User: The target is a bacterial addiction module antidote protein of the HigA family.

Target sequence: MRIPTHPGLVIKEELQARNMSANQLARELGVPANRISEIIRGRRRVTAETALRLATYYGNSPEFWMRLQMNHDLGRAAAEHGKEIKRGVHKAA

Starting minibinder: HMTDGERDLVFARRFLKMLKRKIAKAGGAEKKHLQNIHEQFANVYEELLAEEGLTDAEVAVLQAQQ

Computed backbone of the complex, before any changes:
Amino acid sequence: MRIPTHPGLVIKEELQARNMSANQLARELGVPANRISEIIRGRRRVTAETALRLATYYGNSPEFWMRLQMNHDLGRAAAEHGKEIKRGVHKAA
Amino acid sequence: HMTDGERDLVFARRFLKMLKRKIAKAGGAEKKHLQNIHEQFANVYEELLAEEGLTDAEVAVLQAQQ
């Protein structure tokens, strides 16, 4: 399984479809401009506070954004540490 | 009128259709990349459908009312 897509890609595609810049979205959300650009690049996590702002703007739920971030985080951790965890951590009795 | 779950489904369905249009225009590595993203997001959509107890056709009706 490949690493699940970072929620920043969804934002990138939504901006392209609306002909908007990351800076314009940051202004709409009331956040610093670099926060959105870093999320789009997959370099910054979507926090719960940012998820609330995104959900308000796009008209979906904060849980939608947090689900995407959780999937990405777990997929990345599994890719980076999965083999060592499977060797060293055993199911509880 | 729509619940949070219904709004999420409408959003996700529209996003998947947008990806399909981009895939149709893409070639090479970009196409493969977009196809992988589409597959992953389609799985999220199916999970959301199951959670809400809705079919894709029912979501299409909700979307058409937007």

All structures and binding effects discussed here are computed predictions, not experimental results. How does R14F+E47Q fare in the binder?

Expert: Binder Arg14 and Glu47 form salt bridges with target Glu14 and Arg67, respectively. The variant ranks lower. Both new side chains only graze those partners, so losing the charge pairs is the likely cost.

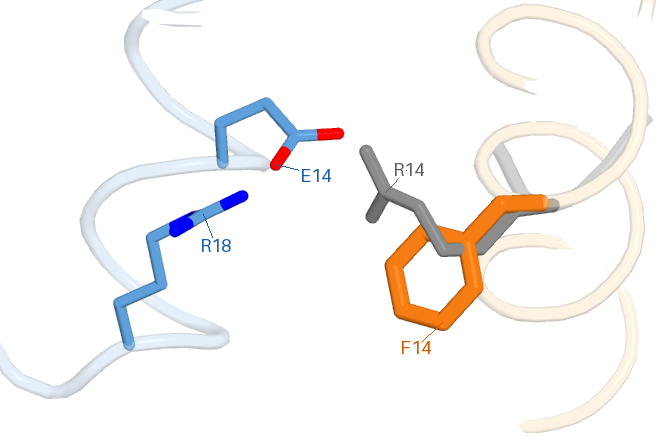
R14F beside target Glu14 and Arg18, with the old side chain gray, the new one orange and target residues blue. Here and below, any dashes link polar atoms that lie close in one sampled model; the text goes by what most predictions agree on, which may be fewer bonds.

User: What about F11H+M18H?

Expert: Binder Phe11 sits among target Val10, Glu14, Tyr58, Asn60, Phe64 and Trp65, while Met18 rests on target Glu13. Predicted binding is far weaker. His11 hydrogen-bonds to Glu14 and Asn60 but loses Val10 and Tyr58, and His18 shifts to target Ala17. A smaller, polar ring probably suits this aromatic pocket poorly, though neither change is isolated.

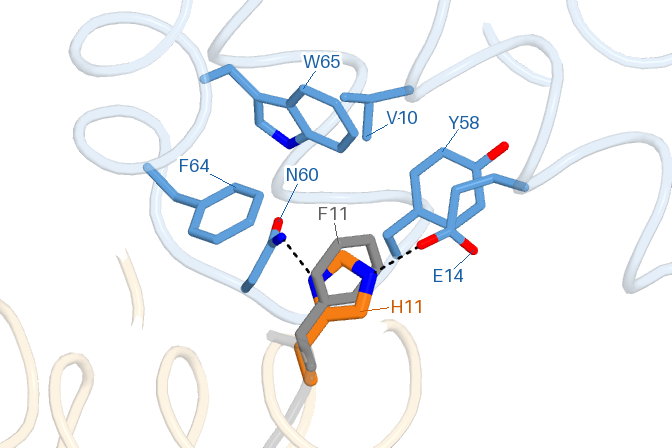
F11H among target Val10, Glu14, Tyr58, Asn60, Phe64 and Trp65.

User: And I37M+Q40M+E51D, on the second helix?

Expert: Binder Ile37 touches target Leu9, Gln40 meets target Pro4 and hydrogen-bonds to the Thr5 backbone, and Glu51 pairs with target Arg67. The modelled interface deteriorates. Met37 adds contacts and Asp51 keeps the salt bridge, but Met40 loses the hydrogen bond, one plausible cause.

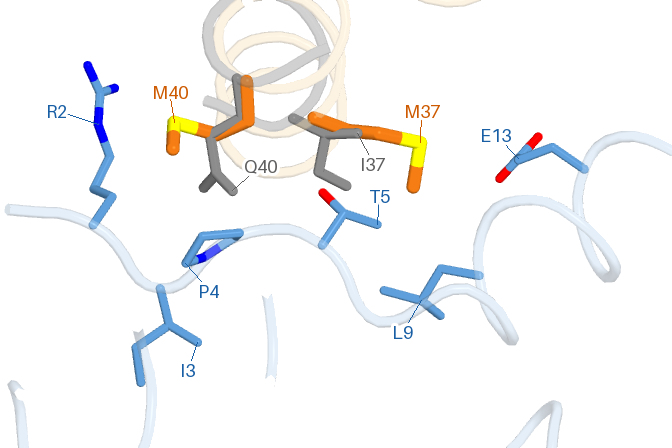
Q40M and I37M near target Pro4, Thr5, Leu9 and Glu13.

User: What does F11D do alone?

Expert: It replaces the ring lying against target Tyr58, Phe64 and Trp65, and is predicted to be strongly deleterious. No reliable binding arrangement emerges. Presumably a short, charged side chain cannot substitute for aromatic packing, especially beside target Glu14.

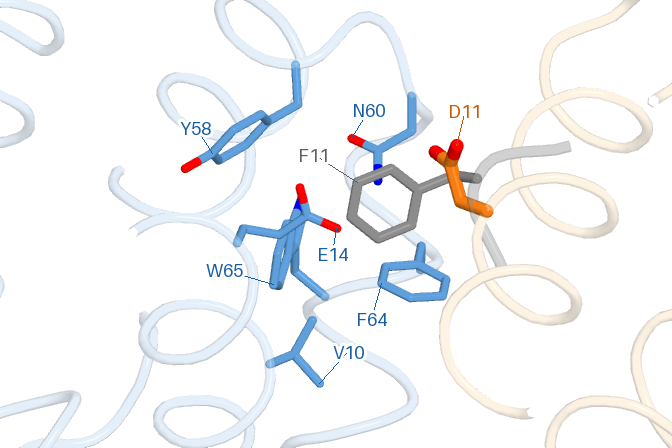
F11D with target Glu14, Tyr58, Phe64 and Trp65.

User: How about I37Q?

Expert: Binder Ile37 leans on target Leu9. The change is predicted to be neutral, so the parent sequence stays. Gln37 keeps that contact and hydrogen-bonds to target Thr5, while binder Gln40 loses its own Thr5 bond, perhaps an even trade.

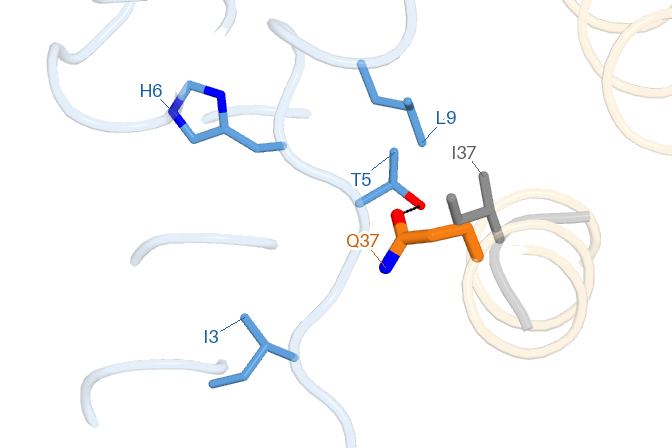
I37Q near target Thr5 and Leu9.

User: What happens with Q40D?

Expert: Binder Gln40 contacts target Pro4 and the Thr5 backbone. Predicted binding is stronger, and this variant becomes the parent sequence. Asp40 keeps those contacts, adds a hydrogen bond to the Thr5 side chain and forms a salt bridge with target Arg2. A compact carboxylate seems to serve both hydroxyl and positive charge.

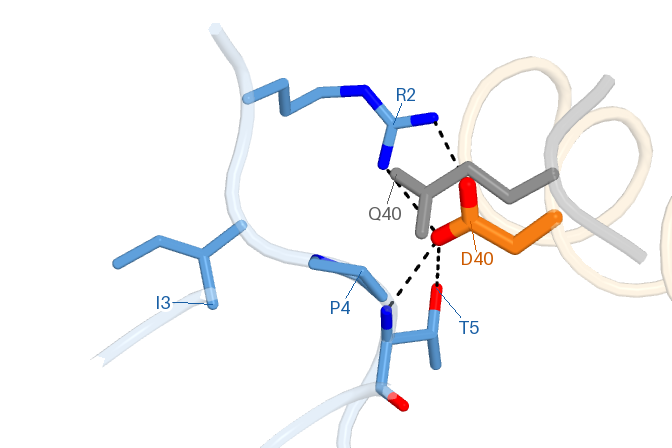
Q40D beside target Arg2, Pro4 and Thr5.

User: And D4L+H33V?

Expert: Binder Asp4 touches target Ser61, and His33 touches target Leu9. The variant ranks higher, and both changes carry forward. Leu4 only brushes target Asn60 and Ser61, Val33 has no lasting contact, and binder Leu34 now reaches target Glu13. That packing, or removing an acid near target Glu63, may help, but the contacts give no clear explanation.

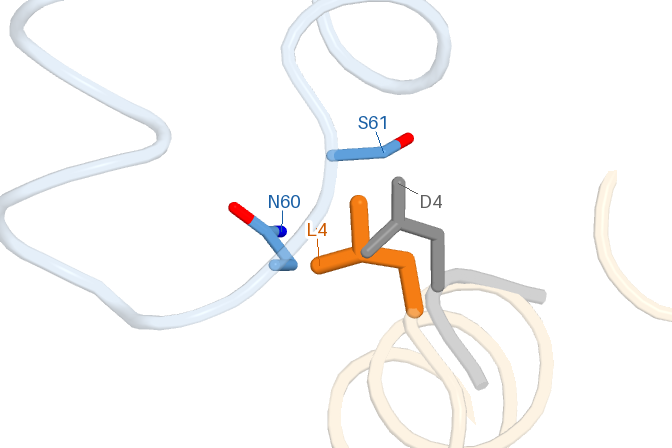
D4L near target Asn60 and Ser61.

User: What is the prediction for D8K?

Expert: Binder Asp8 hydrogen-bonds to both backbone and side chain of target Ser61 and lies against Phe64. The change is predicted to destabilize the complex severely. Lys8 touches target Asn60 and Ser61 without those bonds, and binder Phe11 loses target Phe64 and Trp65. Asp8 probably helps seat the neighbouring ring.

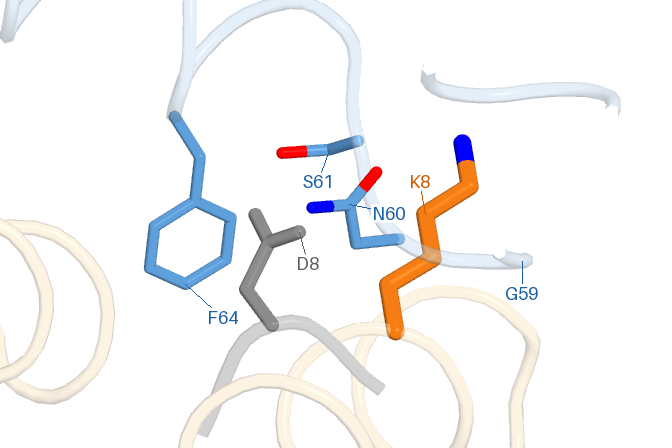
D8K beside target Asn60, Ser61 and Phe64.

User: How does F15Y+E47K+E51Q compare?

Expert: Binder Phe15 covers target Val10, Glu13 and Glu14, while Glu47 and Glu51 pair with target Arg67. This variant ranks lower. Tyr15 bonds to the Val10 backbone but leaves Glu13, Lys47 hardly reaches Arg67, and Gln51 offers it only a hydrogen bond. Losing both salt bridges plausibly contributes.

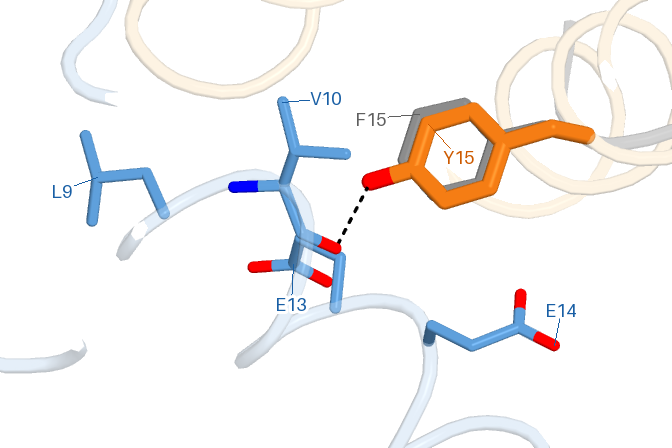
F15Y near target Val10, Glu13 and Glu14.

User: What about R7H+D40Q?

Expert: Binder Arg7 rests on target Gly59, and Asp40 engages target Arg2, Pro4 and Thr5. The modelled interface deteriorates sharply. His7 moves to target Asn60, and Gln40 retains the Thr5 bonds without the salt bridge. This fits a preference for negative charge at position 40, although R7H may share the blame.

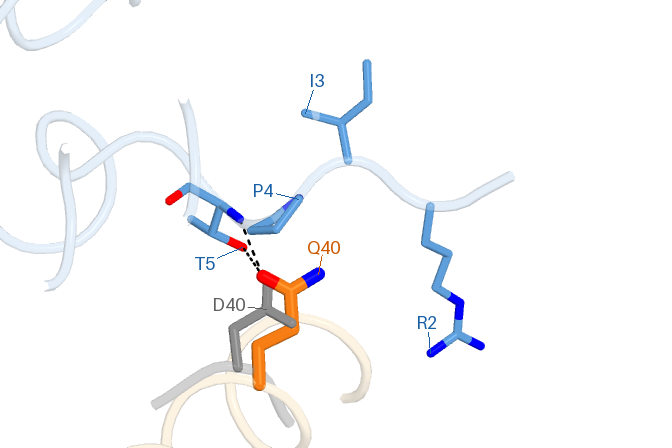
D40Q beside target Arg2, Pro4 and Thr5.

User: And M18T?

Expert: Binder Met18 lies against target Glu13 and Ala17. Predicted binding is essentially unchanged, and the parent sequence is kept. Thr18 merely skims Ala17, suggesting that the methionine's packing adds little.

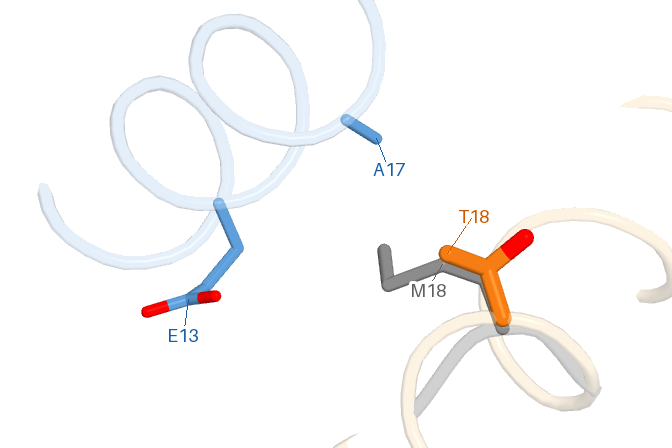
M18T near target Glu13 and Ala17.

User: What does D8L+V44W do?

Expert: Binder Asp8 hydrogen-bonds to target Ser61, and Val44 touches target Arg67. The pair is predicted to be highly deleterious, and the binder cannot be placed with confidence. Leucine cannot make aspartate's hydrogen bonds and tryptophan may crowd the interface, so either could be responsible.

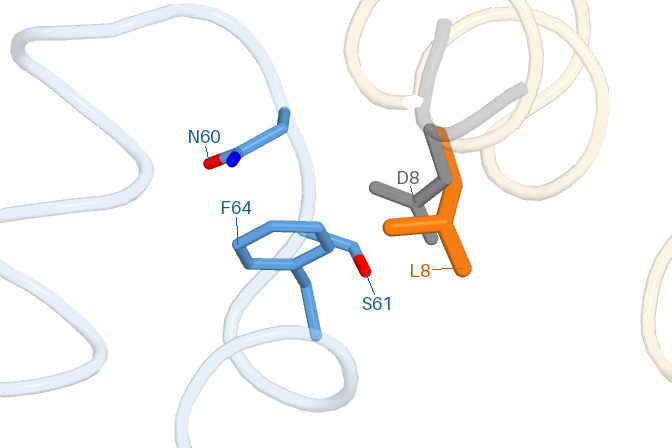
D8L with target Asn60, Ser61 and Phe64.

User: How does F15D+I37N fare?

Expert: Binder Phe15 spans target Val10, Glu13 and Glu14, and Ile37 meets target Thr5 and Leu9. The variant ranks far lower. Asp15 puts a negative charge near Glu14, while Asn37 bonds to Thr5 but leaves Leu9. Repulsion and lost hydrophobic packing probably combine.

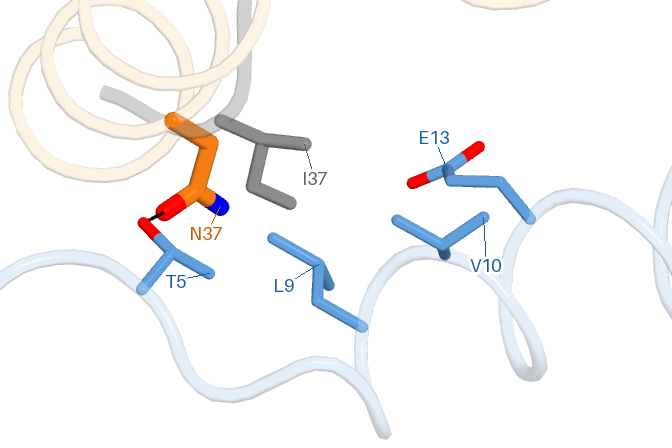
I37N near target Thr5, Leu9, Val10 and Glu13.

User: What about L4D+K17Q+F41M?

Expert: Binder Leu4 grazes target Asn60 and Ser61, Lys17 has no steady partner, and Phe41 sits on target Val10, Phe64 and Leu68. The combination is predicted to be beneficial and becomes the parent sequence. Met41 keeps the same partners, Gln17 stays uninvolved, and Asp4 returns to Ser61, near target Glu63. Binder Phe11 regains Asn60, while Arg14 loses its bridge to target Glu14. Flexible methionine might fit better, but the contacts do not settle the cause.

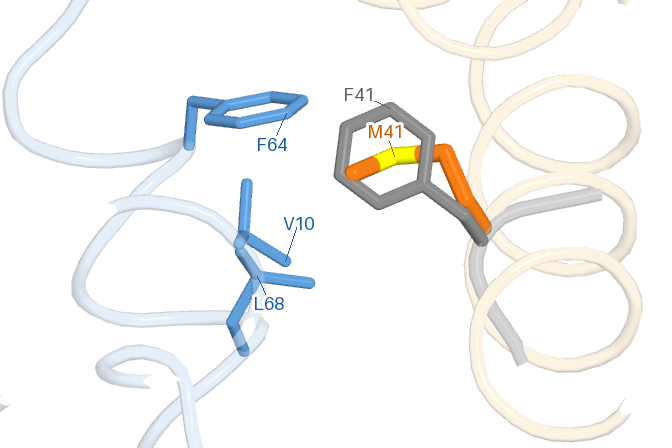
F41M among target Val10, Phe64 and Leu68.

User: And F11R+F15Y+E51Y?

Expert: Binder Phe11 fills the aromatic pocket, Phe15 covers target Val10, Glu13 and Glu14, and Glu51 pairs with target Arg67. Predicted binding is much weaker. Arg11 turns toward target Gly59 and Asn60, Tyr15 retains only Glu14, and Tyr51 scarcely meets Arg67. Emptying the pocket likely matters.

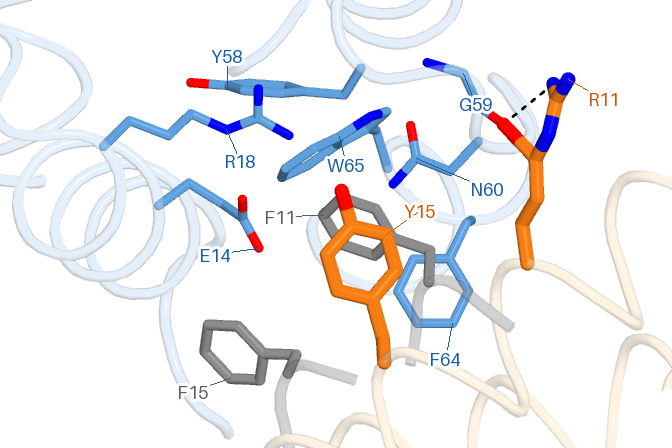
F11R and F15Y near target Glu14, Gly59, Asn60 and Phe64.

User: What happens with F11R+A12T+E39F?

Expert: Binder Phe11 occupies that pocket, Ala12 brushes target Phe64, and Glu39 pairs with target Arg2. These changes are predicted to destabilize the complex. Arg11 bridges to target Glu14 and bonds to the Tyr58 backbone, but loses Phe64 and Trp65 and approaches target Arg18. Thr12 remains marginal, and Phe39 loses the salt bridge. The new polar contacts apparently cannot cover these losses.

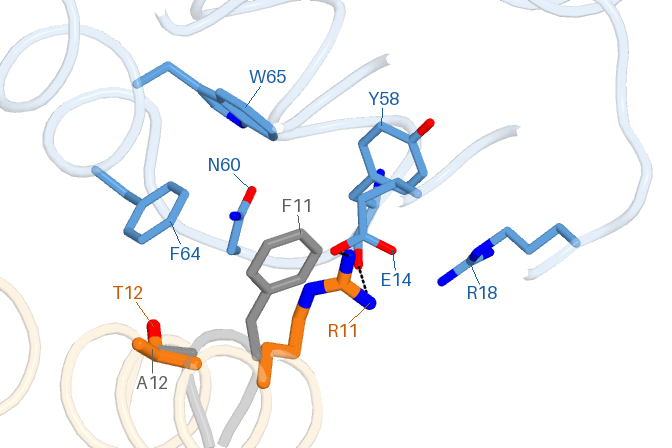
F11R and A12T near target Glu14, Arg18, Tyr58 and Phe64.

User: How about D4S+E51Y?

Expert: Binder Asp4 touches target Ser61 near Glu63, and Glu51 pairs with target Arg67. The variant ranks about level with the parent sequence, which is retained. Ser4 hardly contacts Ser61, and Tyr51 has no stable partner. Either both positions matter little, or reduced repulsion offsets the lost salt bridge.

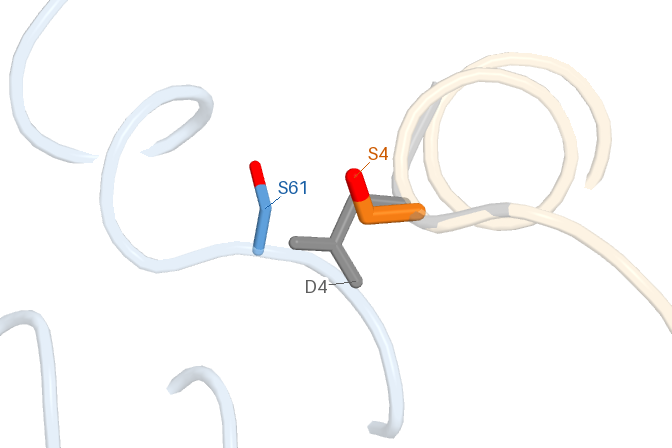
D4S beside target Ser61.

User: Which design is best overall?

Expert: The one carrying K17Q+H33V+Q40D+F41M. It ranks far higher than the start, and its interface is predicted with confidence.

Final sequence: HMTDGERDLVFARRFLQMLKRKIAKAGGAEKKVLQNIHEDMANVYEELLAEEGLTDAEVAVLQAQQ

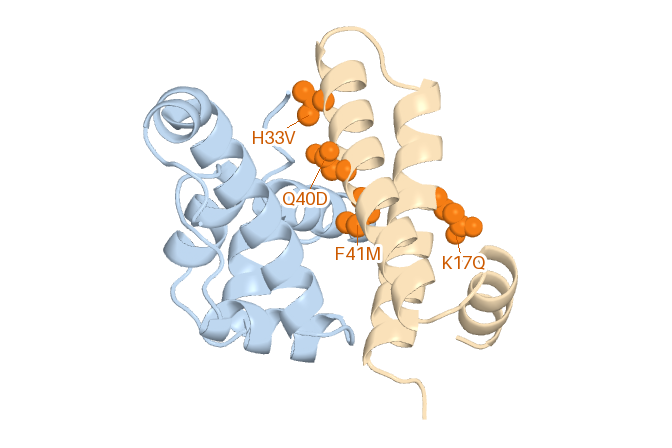
The final complex, with the target pale blue, the binder pale orange and side chains that differ from the start as orange spheres.

User: What does this target want from a binder?

Expert: On the binder's first helix, the predictions favor Phe11 against target Tyr58, Phe64 and Trp65, with Asp8 hydrogen-bonding to target Ser61. They also favor Phe15 over target Val10, though it is only varied in combination.

On the second helix, they favor Asp40 facing target Arg2 and Thr5, and a hydrophobic side chain such as Met41 against target Val10, Phe64 and Leu68. An acid facing target Arg67 looks useful, with binder Glu51 seemingly more dispensable than Glu47. Binder positions 4, 18 and 37 tolerate some variation.

The predictions argue against polar or charged replacements for the binder's Phe11 or Phe15, giving up the hydrogen bonds of Asp8, and stripping away the acids that face the target's Arg2 and Arg67.